Designing a nanobody against a bulb-type lectin domain

The target is a bulb-type lectin domain-containing protein from Streptomyces: MEPDSHRTRRAPTGTVIAGTHVFRAGQPARAGAASVSVEPDGNFVVRDGSGVVRWAANTASLADRAVFQADGNLVVVASDGTTVWQSGTAGHPGAELVLQESGRLLITSVSGSVLWSGGVLA

The starting nanobody, numbered sequentially rather than by an antibody scheme: QVQLVESGGGVVQPGRSLRLSCAASGSLSRLLVTGWYRQAPGKQRELVASIQIYDGSTNYADSVKGRFTISRDNSKNTMYLQMNSLKPEDTAVYYCYAVVSTSPSSARAKTKAYWGQGTQVTVSS

This is the structural model for those sequences.
Amino acid sequence: MEPDSHRTRRAPTGTVIAGTHVFRAGQPARAGAASVSVEPDGNFVVRDGSGVVRWAANTASLADRAVFQADGNLVVVASDGTTVWQSGTAGHPGAELVLQESGRLLITSVSGSVLWSGGVLA
Amino acid sequence: QVQLVESGGGVVQPGRSLRLSCAASGSLSRLLVTGWYRQAPGKQRELVASIQIYDGSTNYADSVKGRFTISRDNSKNTMYLQMNSLKPEDTAVYYCYAVVSTSPSSARAKTKAYWGQGTQVTVSS
């Protein structure tokens, strides 16, 4: 029985990450063929199903890992521990990180409000 | 291939304002992000504010939200940081930075960062 079943789930429009989750290099989260990952060049990147970059934090090649925190903040961290990008969504316990198959990345509150979004909006 | 020149630092009293500028030149057609980091003595550097060029979205450190405003004038290739209600905790060297794409293909997001020389901001009574 896997202890991380509460960190991700699938929904009709994508993949939902609830609770603390760490993105390490080479360990993407996926929604269909779309992905979000820390890439080898030190960036945190969302790609759609065709591999096209839809959003990136553009972290000056400094990204070592990204962390979705239980308080609702998404933080990209350099190897020396410094924050090099954040979503600014702390203070929203129970928020979820949602990757859509279209290559949109969202943070939603418990009420379903969009707190932050990356990627191209229609 | 990108040069960044900062200005506007100085010594001010708490509660006052400063406006930092960063003039960019060189190969800017693939600019992705521009913004500011700061480093106080004995501390790790931290993000202060940034702008994504694609959609103009901004990112701020929690410690500066509501007090600092980043803006950009595309016609002059100049970025600004308006710093209001300054506190002693804002004392640091402020660095502007720019991230450019080094890949012509959108399928491969390779980037390079460029940094300014830094400008000192000191907030003390």
């Amino acid at each position: 029985m896997e202890p991380d079943s509460h960190r991700t789930r699938r929904a009709p429009t994508g993949t939902v990450i609830a609770g603390t989750h760490v993105f390490r290099a080479g360990q993407p989260a996926r929604a269909g063929a779309a992905s979000v990952s820390v890439e080898p060049d030190g960036n945190f990147v969302v790609r759609d199903g065709s591999g096209v970059v839809r959003w990136a934090a553009n972290t000056a090649s400094l990204a070592d890992r990204a962390v979705f925190q239980a308080d609702g903040n998404l933080v990209v961290v350099a190897s020396d521990g410094t924050t090099v990008w954040q979503s600014g969504t702390a203070g929203h316990p129970g928020a979820e990180l949602v990757l859509q198959e279209s290559g949109r990345l969202l943070i939603t509150s418990v009420s379903g409000s969009v707190l932050w979004s990356g990627g191209v909006l229609a | 291939q990108v040069q960044l020149v900062e200005s506007g630092g100085g010594v001010v009293q708490p509660g006052r304002s400063l406006r930092l500028s960063c003039a960019a030149s060189g190969s800017l057609s693939r600019l992705l992000v521009t913004g500011w980091y700061r480093q106080a003595p004995g501390k790790q550097r931290e993000l202060v504010a940034s702008i994504q060029i694609y959609d103009g979205s901004t990112n701020y450190a929690d410690s500066v939200k509501g007090r600092f405003t980043i803006s950009r004038d595309n016609s002059k290739n100049t970025m600004y940081l308006q710093m209001n209600s300054l506190k002693p905790e804002d004392t640091a060297v402020y660095y502007c930075y720019a991230v450019v794409s080094t890949s012509p293909s959108s399928a491969r997001a390779k980037t390079k960062a460029y940094w300014g020389q830094g400008t000192q901001v000191t907030v003390s009574s």

Every structure and binding effect described here is computed, and none is measured.

What does L32I+S106T do to the nanobody? Its L32 in CDR1 rests against target N58, and S106 in CDR3 forms a backbone hydrogen bond with target V53.

Prediction: The variant ranks lower and has no reliable bound structure. Both new side chains branch near the backbone, which may strain the loops, but neither can be singled out.

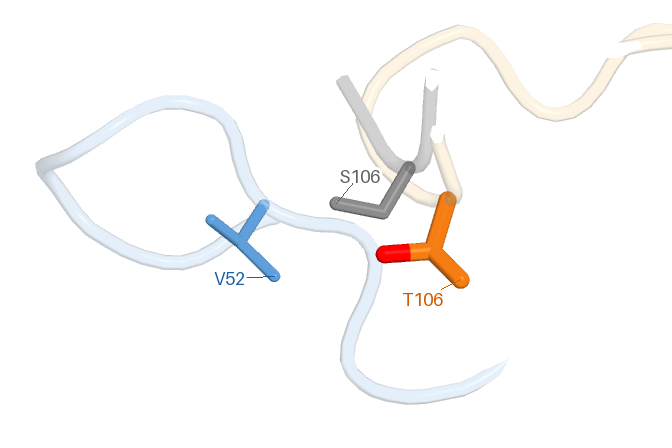
S106T near target V52, with the old side chain gray, the new one orange and the target blue. The close-ups each come from a single predicted structure, whose polar contacts are dashed; the text follows the consensus of the predictions, so the two can differ.

How does A107K+A109Y fare in CDR3? The backbone of A107 hydrogen-bonds to target R47, and A109 touches target V53.

Prediction: This is a far better predicted binder and becomes the parent sequence. K107 keeps the R47 bond, lies along target S50, G51 and V52, and bonds to the S50 backbone. Y109 covers target V53 and A56 and hydrogen-bonds to N58. The larger side chains probably fill space the alanines left empty, though this step cannot divide the credit.

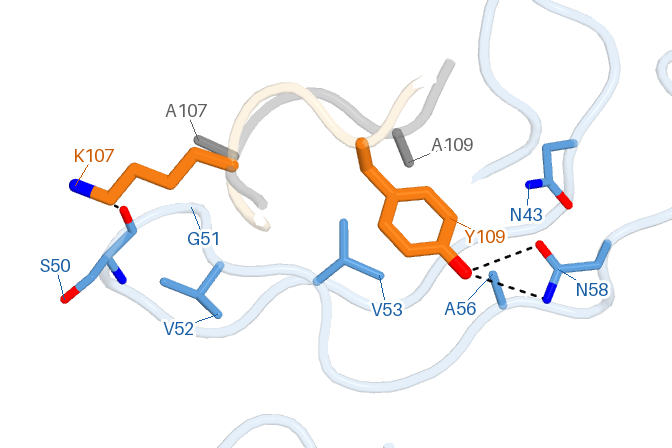
A107K+A109Y with target S50, G51, V52, V53, A56 and N58.

What follows from S106W+T111S, also in CDR3? S106 pairs with the target's V53 backbone, while T111 only grazes target N43 and N58.

Prediction: It ranks below the parent sequence. W106 meets target V52 but loses the backbone pairing, K107 slips off target S50 and V52, and S111 stays peripheral. Despite hydrogen bonds gained elsewhere, the bulky ring may displace the loop.

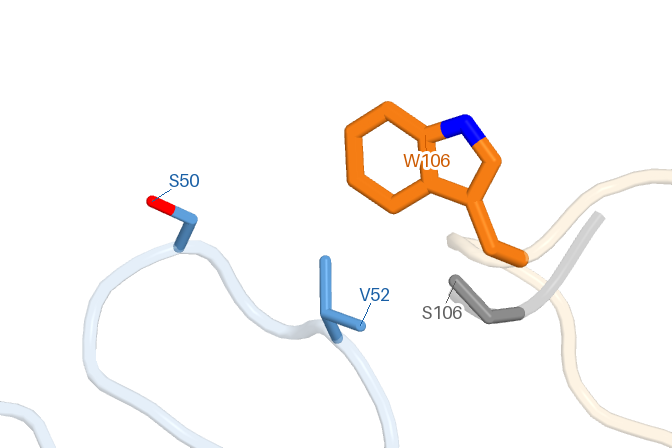
S106W beside target S50 and V52.

Does K107R change anything? The lysine bonds to target R47 and S50 and lies against the S50 to V52 loop.

Prediction: The ranking is about level, and lysine stays. Arginine keeps the hydrogen bonds without the close packing, which suggests that this packing is dispensable.

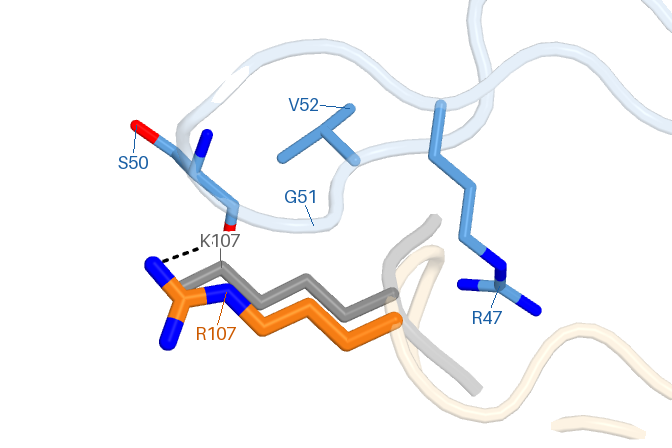
K107R with target R47, S50, G51 and V52.

What about V99L+Y109V? In CDR3, V99 touches target A60, and Y109 spans target V53, A56 and N58.

Prediction: The pair is expected to reduce affinity sharply, and no dependable pose emerges. Valine is probably too short to replace the tyrosine, although leucine could also crowd A60.

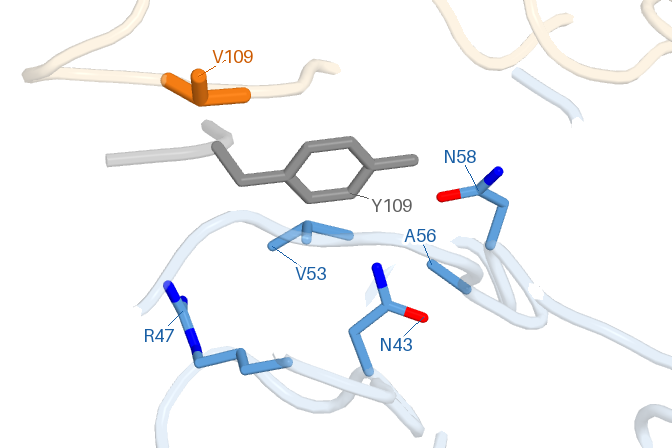
Y109V laid onto the earlier design's pose, with target V53, A56 and N58.

What happens with S106R alone? The serine's contact is its backbone bond to target V53.

Prediction: S106R is expected to enhance affinity and joins the parent sequence. Arginine preserves that bond, adds another to the V53 backbone and leans on target V52. Elsewhere, binder Q52 bonds to target N58 and binder Y54 meets target V120. A long, flexible side chain seems able to add contacts without upsetting the backbone pairing, as tryptophan may have done.

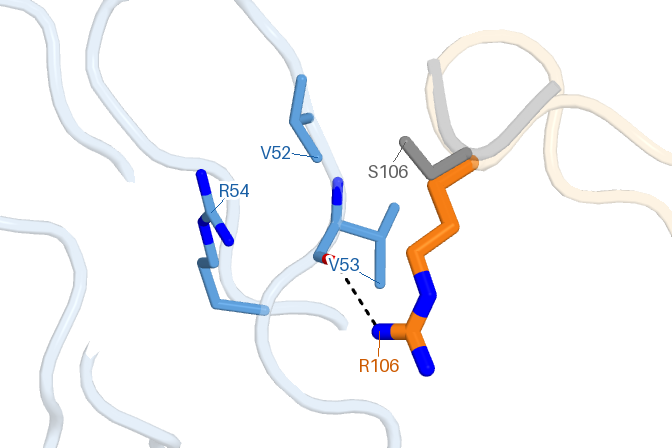
S106R with target V52, V53 and R54.

How does CDR2 respond to Y54R? The tyrosine sits against target V120.

Prediction: There is little change in rank, so the parent sequence stands. Arginine hardly reaches V120, implying that this contact contributes little.

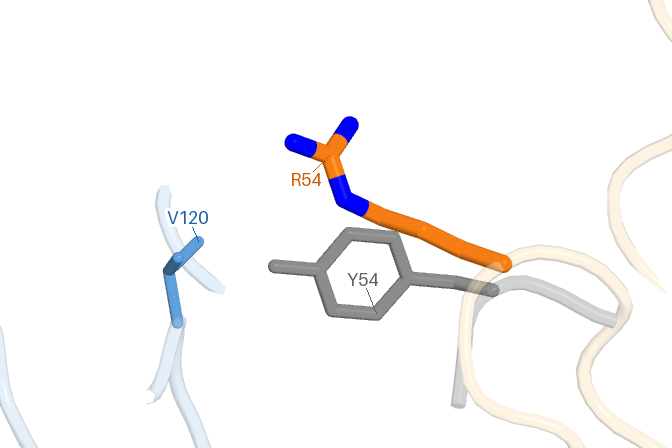
Y54R near target V120.

What comes of N59Q+V99A+Y109T? N59 in CDR2 lies against target W85 and Q86 and bonds to the Q86 backbone. V99 touches target A60, and Y109 contacts target V53, A56 and N58.

Prediction: The result is a much poorer predicted binder, with an uncertain pose. Losing the aromatic ring is a plausible cause, but lengthening residue 59 or trimming residue 99 could also matter.

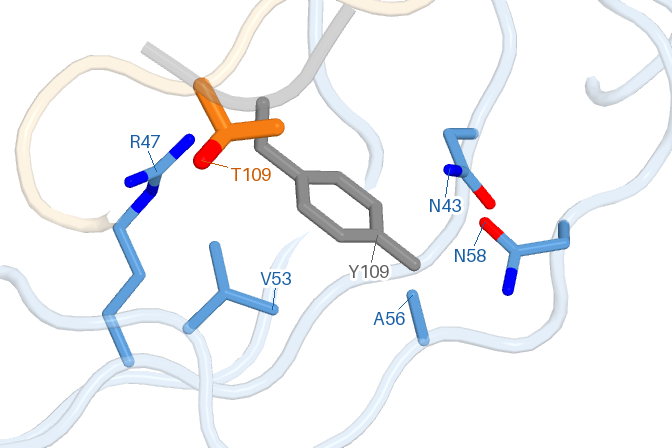
Y109T with target V53, A56 and N58.

And Y109V by itself? It replaces the ring over target V53 and A56, along with the hydrogen bond to N58.

Prediction: It ranks far lower. Valine reaches only V53. This isolates position 109 as important, probably because tyrosine extends to both the nonpolar patch and its polar neighbor.

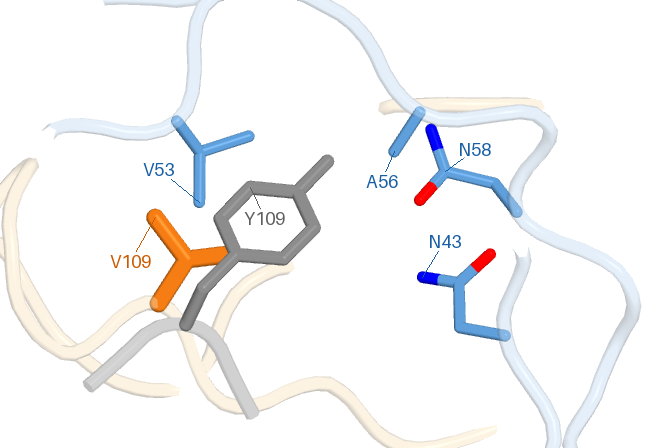
Y109V with target N43, V53, A56 and N58.

Where does R108W+A113Y lead? In CDR3, R108 just brushes target R47, and A113 fits against target A60.

Prediction: A large drop in affinity is expected, and the model finds no convincing placement. A113 may lack room for a ring, or tryptophan may disturb the loop; this step cannot distinguish them.

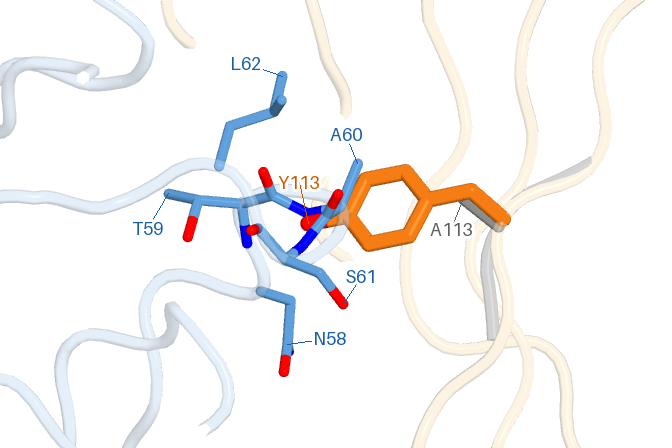
A113Y laid onto the earlier design's pose, with target N58, A60 and L62.

How does Y109I compare? Again the outgoing tyrosine touches target V53 and A56 and bonds to N58.

Prediction: Isoleucine makes a much poorer predicted binder. It keeps only V53, and new contacts between framework Y37 and target V84 do not compensate. Hydrophobicity alone appears insufficient.

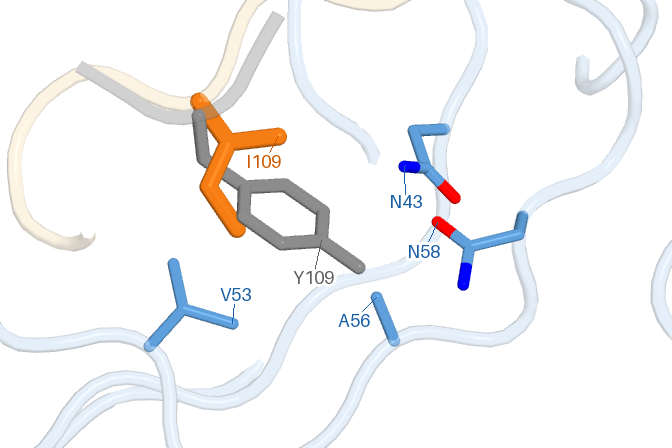
Y109I with target V53, A56 and N58.

What is the effect of Y54N+Y109M? Binder Y54 meets target V120, while Y109 bridges target V53, A56 and N58.

Prediction: The variant ranks much lower. N54 scarcely meets V120, and M109 retains only V53, though framework R45 gains contact with target L62. The pattern resembles valine and isoleucine at 109, making the lost ring the likelier cause.

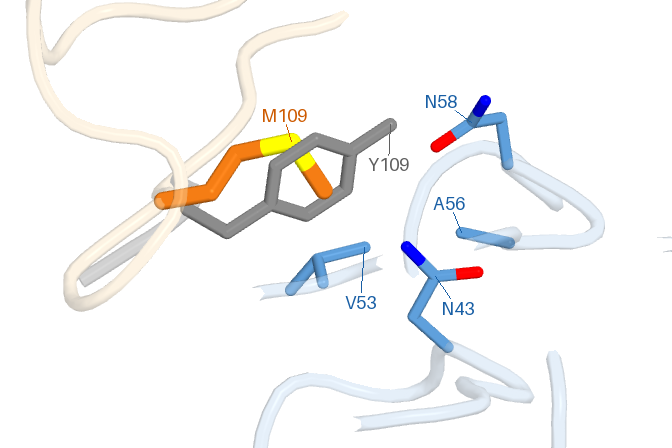
Y109M with target V53, A56 and N58.

How does Q52T+Y54A+Y109I turn out? Q52 in CDR2 hydrogen-bonds to target N58 and the backbone of A56 and A57. Y54 touches target V120, and Y109 covers target V53, A56 and N58.

Prediction: It falls far below the parent sequence, without a trustworthy pose. Y109I already causes a large loss alone, so the cost of shortening the CDR2 residues is unknown.

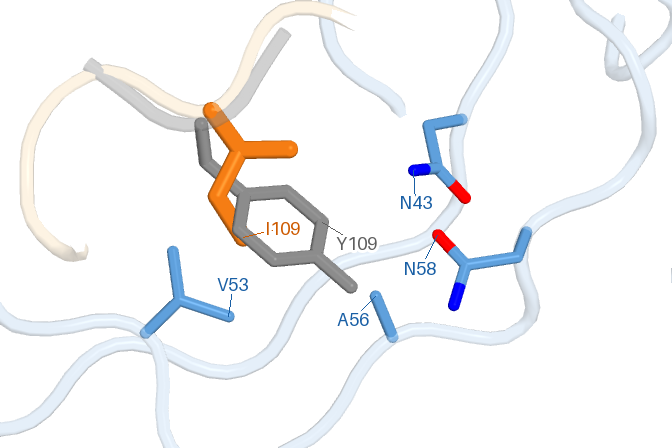
Y109I with target N43, V53, A56 and N58.

What does V33I+Y54N bring? V33 in CDR1 rests on target N58, and Y54 on target V120.

Prediction: This pair is expected to reduce affinity. I33 still touches N58, while N54 largely leaves V120. Since Y54R gives up that contact at no clear cost, the contacts do not readily explain the decline.

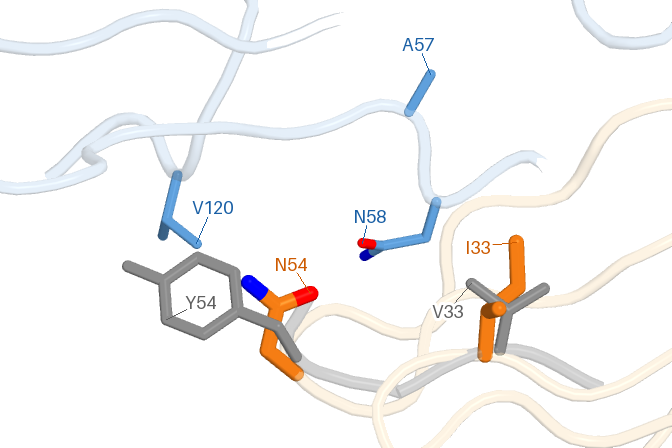
V33I+Y54N with target A57, N58 and V120.

What about V33N+Y54E+P104S? V33 and Y54 touch target N58 and V120 respectively, and P104 in CDR3 has no lasting target contact.

Prediction: The combination ranks higher and becomes the parent sequence. N33 stays against N58, E54 skims target V120, L121 and A122, and S104 remains out of contact. In the framework, Y37 gains contact with target V84, R45 with target L62, and Q44 bonds to the target's D80 backbone. The nanobody may be seated better overall, but no single mutation can claim the gain.

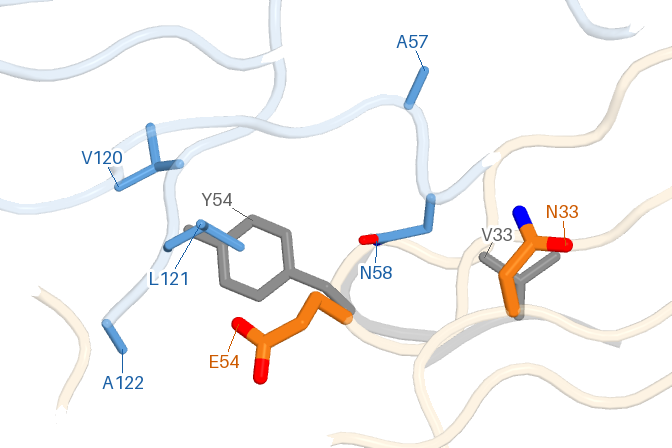
V33N+Y54E with target N58, V120, L121 and A122.

How does N33T+D55S+Y109F fare? N33 touches target N58, D55 in CDR2 has no stable partner, and Y109 covers target V53 and A56 while bonding to N58.

Prediction: It is a poorer predicted binder. F109 keeps the packing but lacks the hydroxyl and the N58 bond, while T33 gains its own bond to N58. Binder Q44, R45 and Q52 lose bonds to target D80, T82 and A57 respectively. The decline is smaller than with nonaromatic residues at 109, suggesting that the ring does much of the work, though the hydroxyl's share is not isolated.

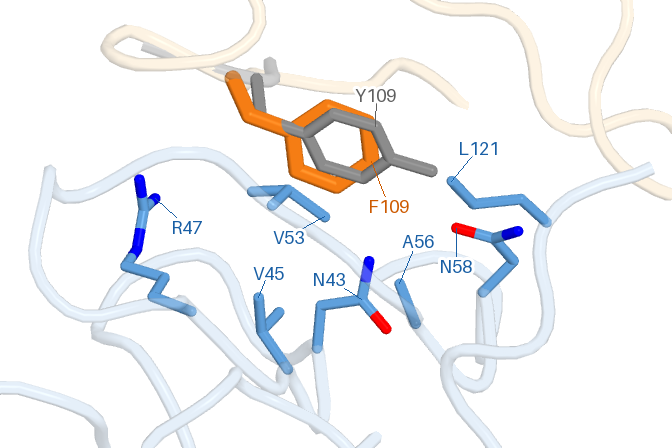
Y109F with target V53, A56 and N58.

The best design carries V33N+Y54E+P104S+S106R+A107K+A109Y and ranks far above the start, with a confidently predicted interface: QVQLVESGGGVVQPGRSLRLSCAASGSLSRLLNTGWYRQAPGKQRELVASIQIEDGSTNYADSVKGRFTISRDNSKNTMYLQMNSLKPEDTAVYYCYAVVSTSSSRKRYKTKAYWGQGTQVTVSS

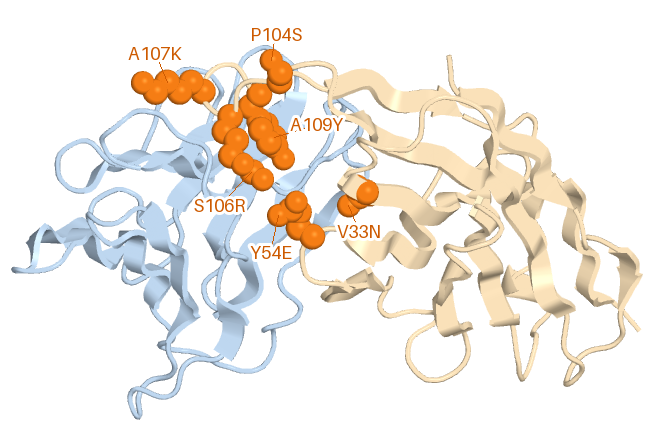
The final complex, with the target pale blue, the binder pale orange and side chains that differ from the start as orange spheres.

The predictions favor, above all, tyrosine at binder position 109, with its ring over target V53 and A56 and a hydrogen bond to N58. They also favor arginine at 106 with its backbone paired to target V53, and accept lysine or arginine at 107 beside target R47 and S50. Position 54 does not need a ring.

Around this core, the modelled interface uses binder L32, N33 and Q52 at target N58, and the small V99 and A113 against target A60. Binder N59, Y60 and D62 hydrogen-bond to target Q86. In the framework, Y37 and L47 cover target V84, and R45 forms a salt bridge with target D80. None of these positions is tested alone.

The clearest thing to avoid is an aliphatic side chain at 109. Threonine or tryptophan at 106, and large rings at 108 and 113, also look unfavorable, although that evidence comes only from combined mutations.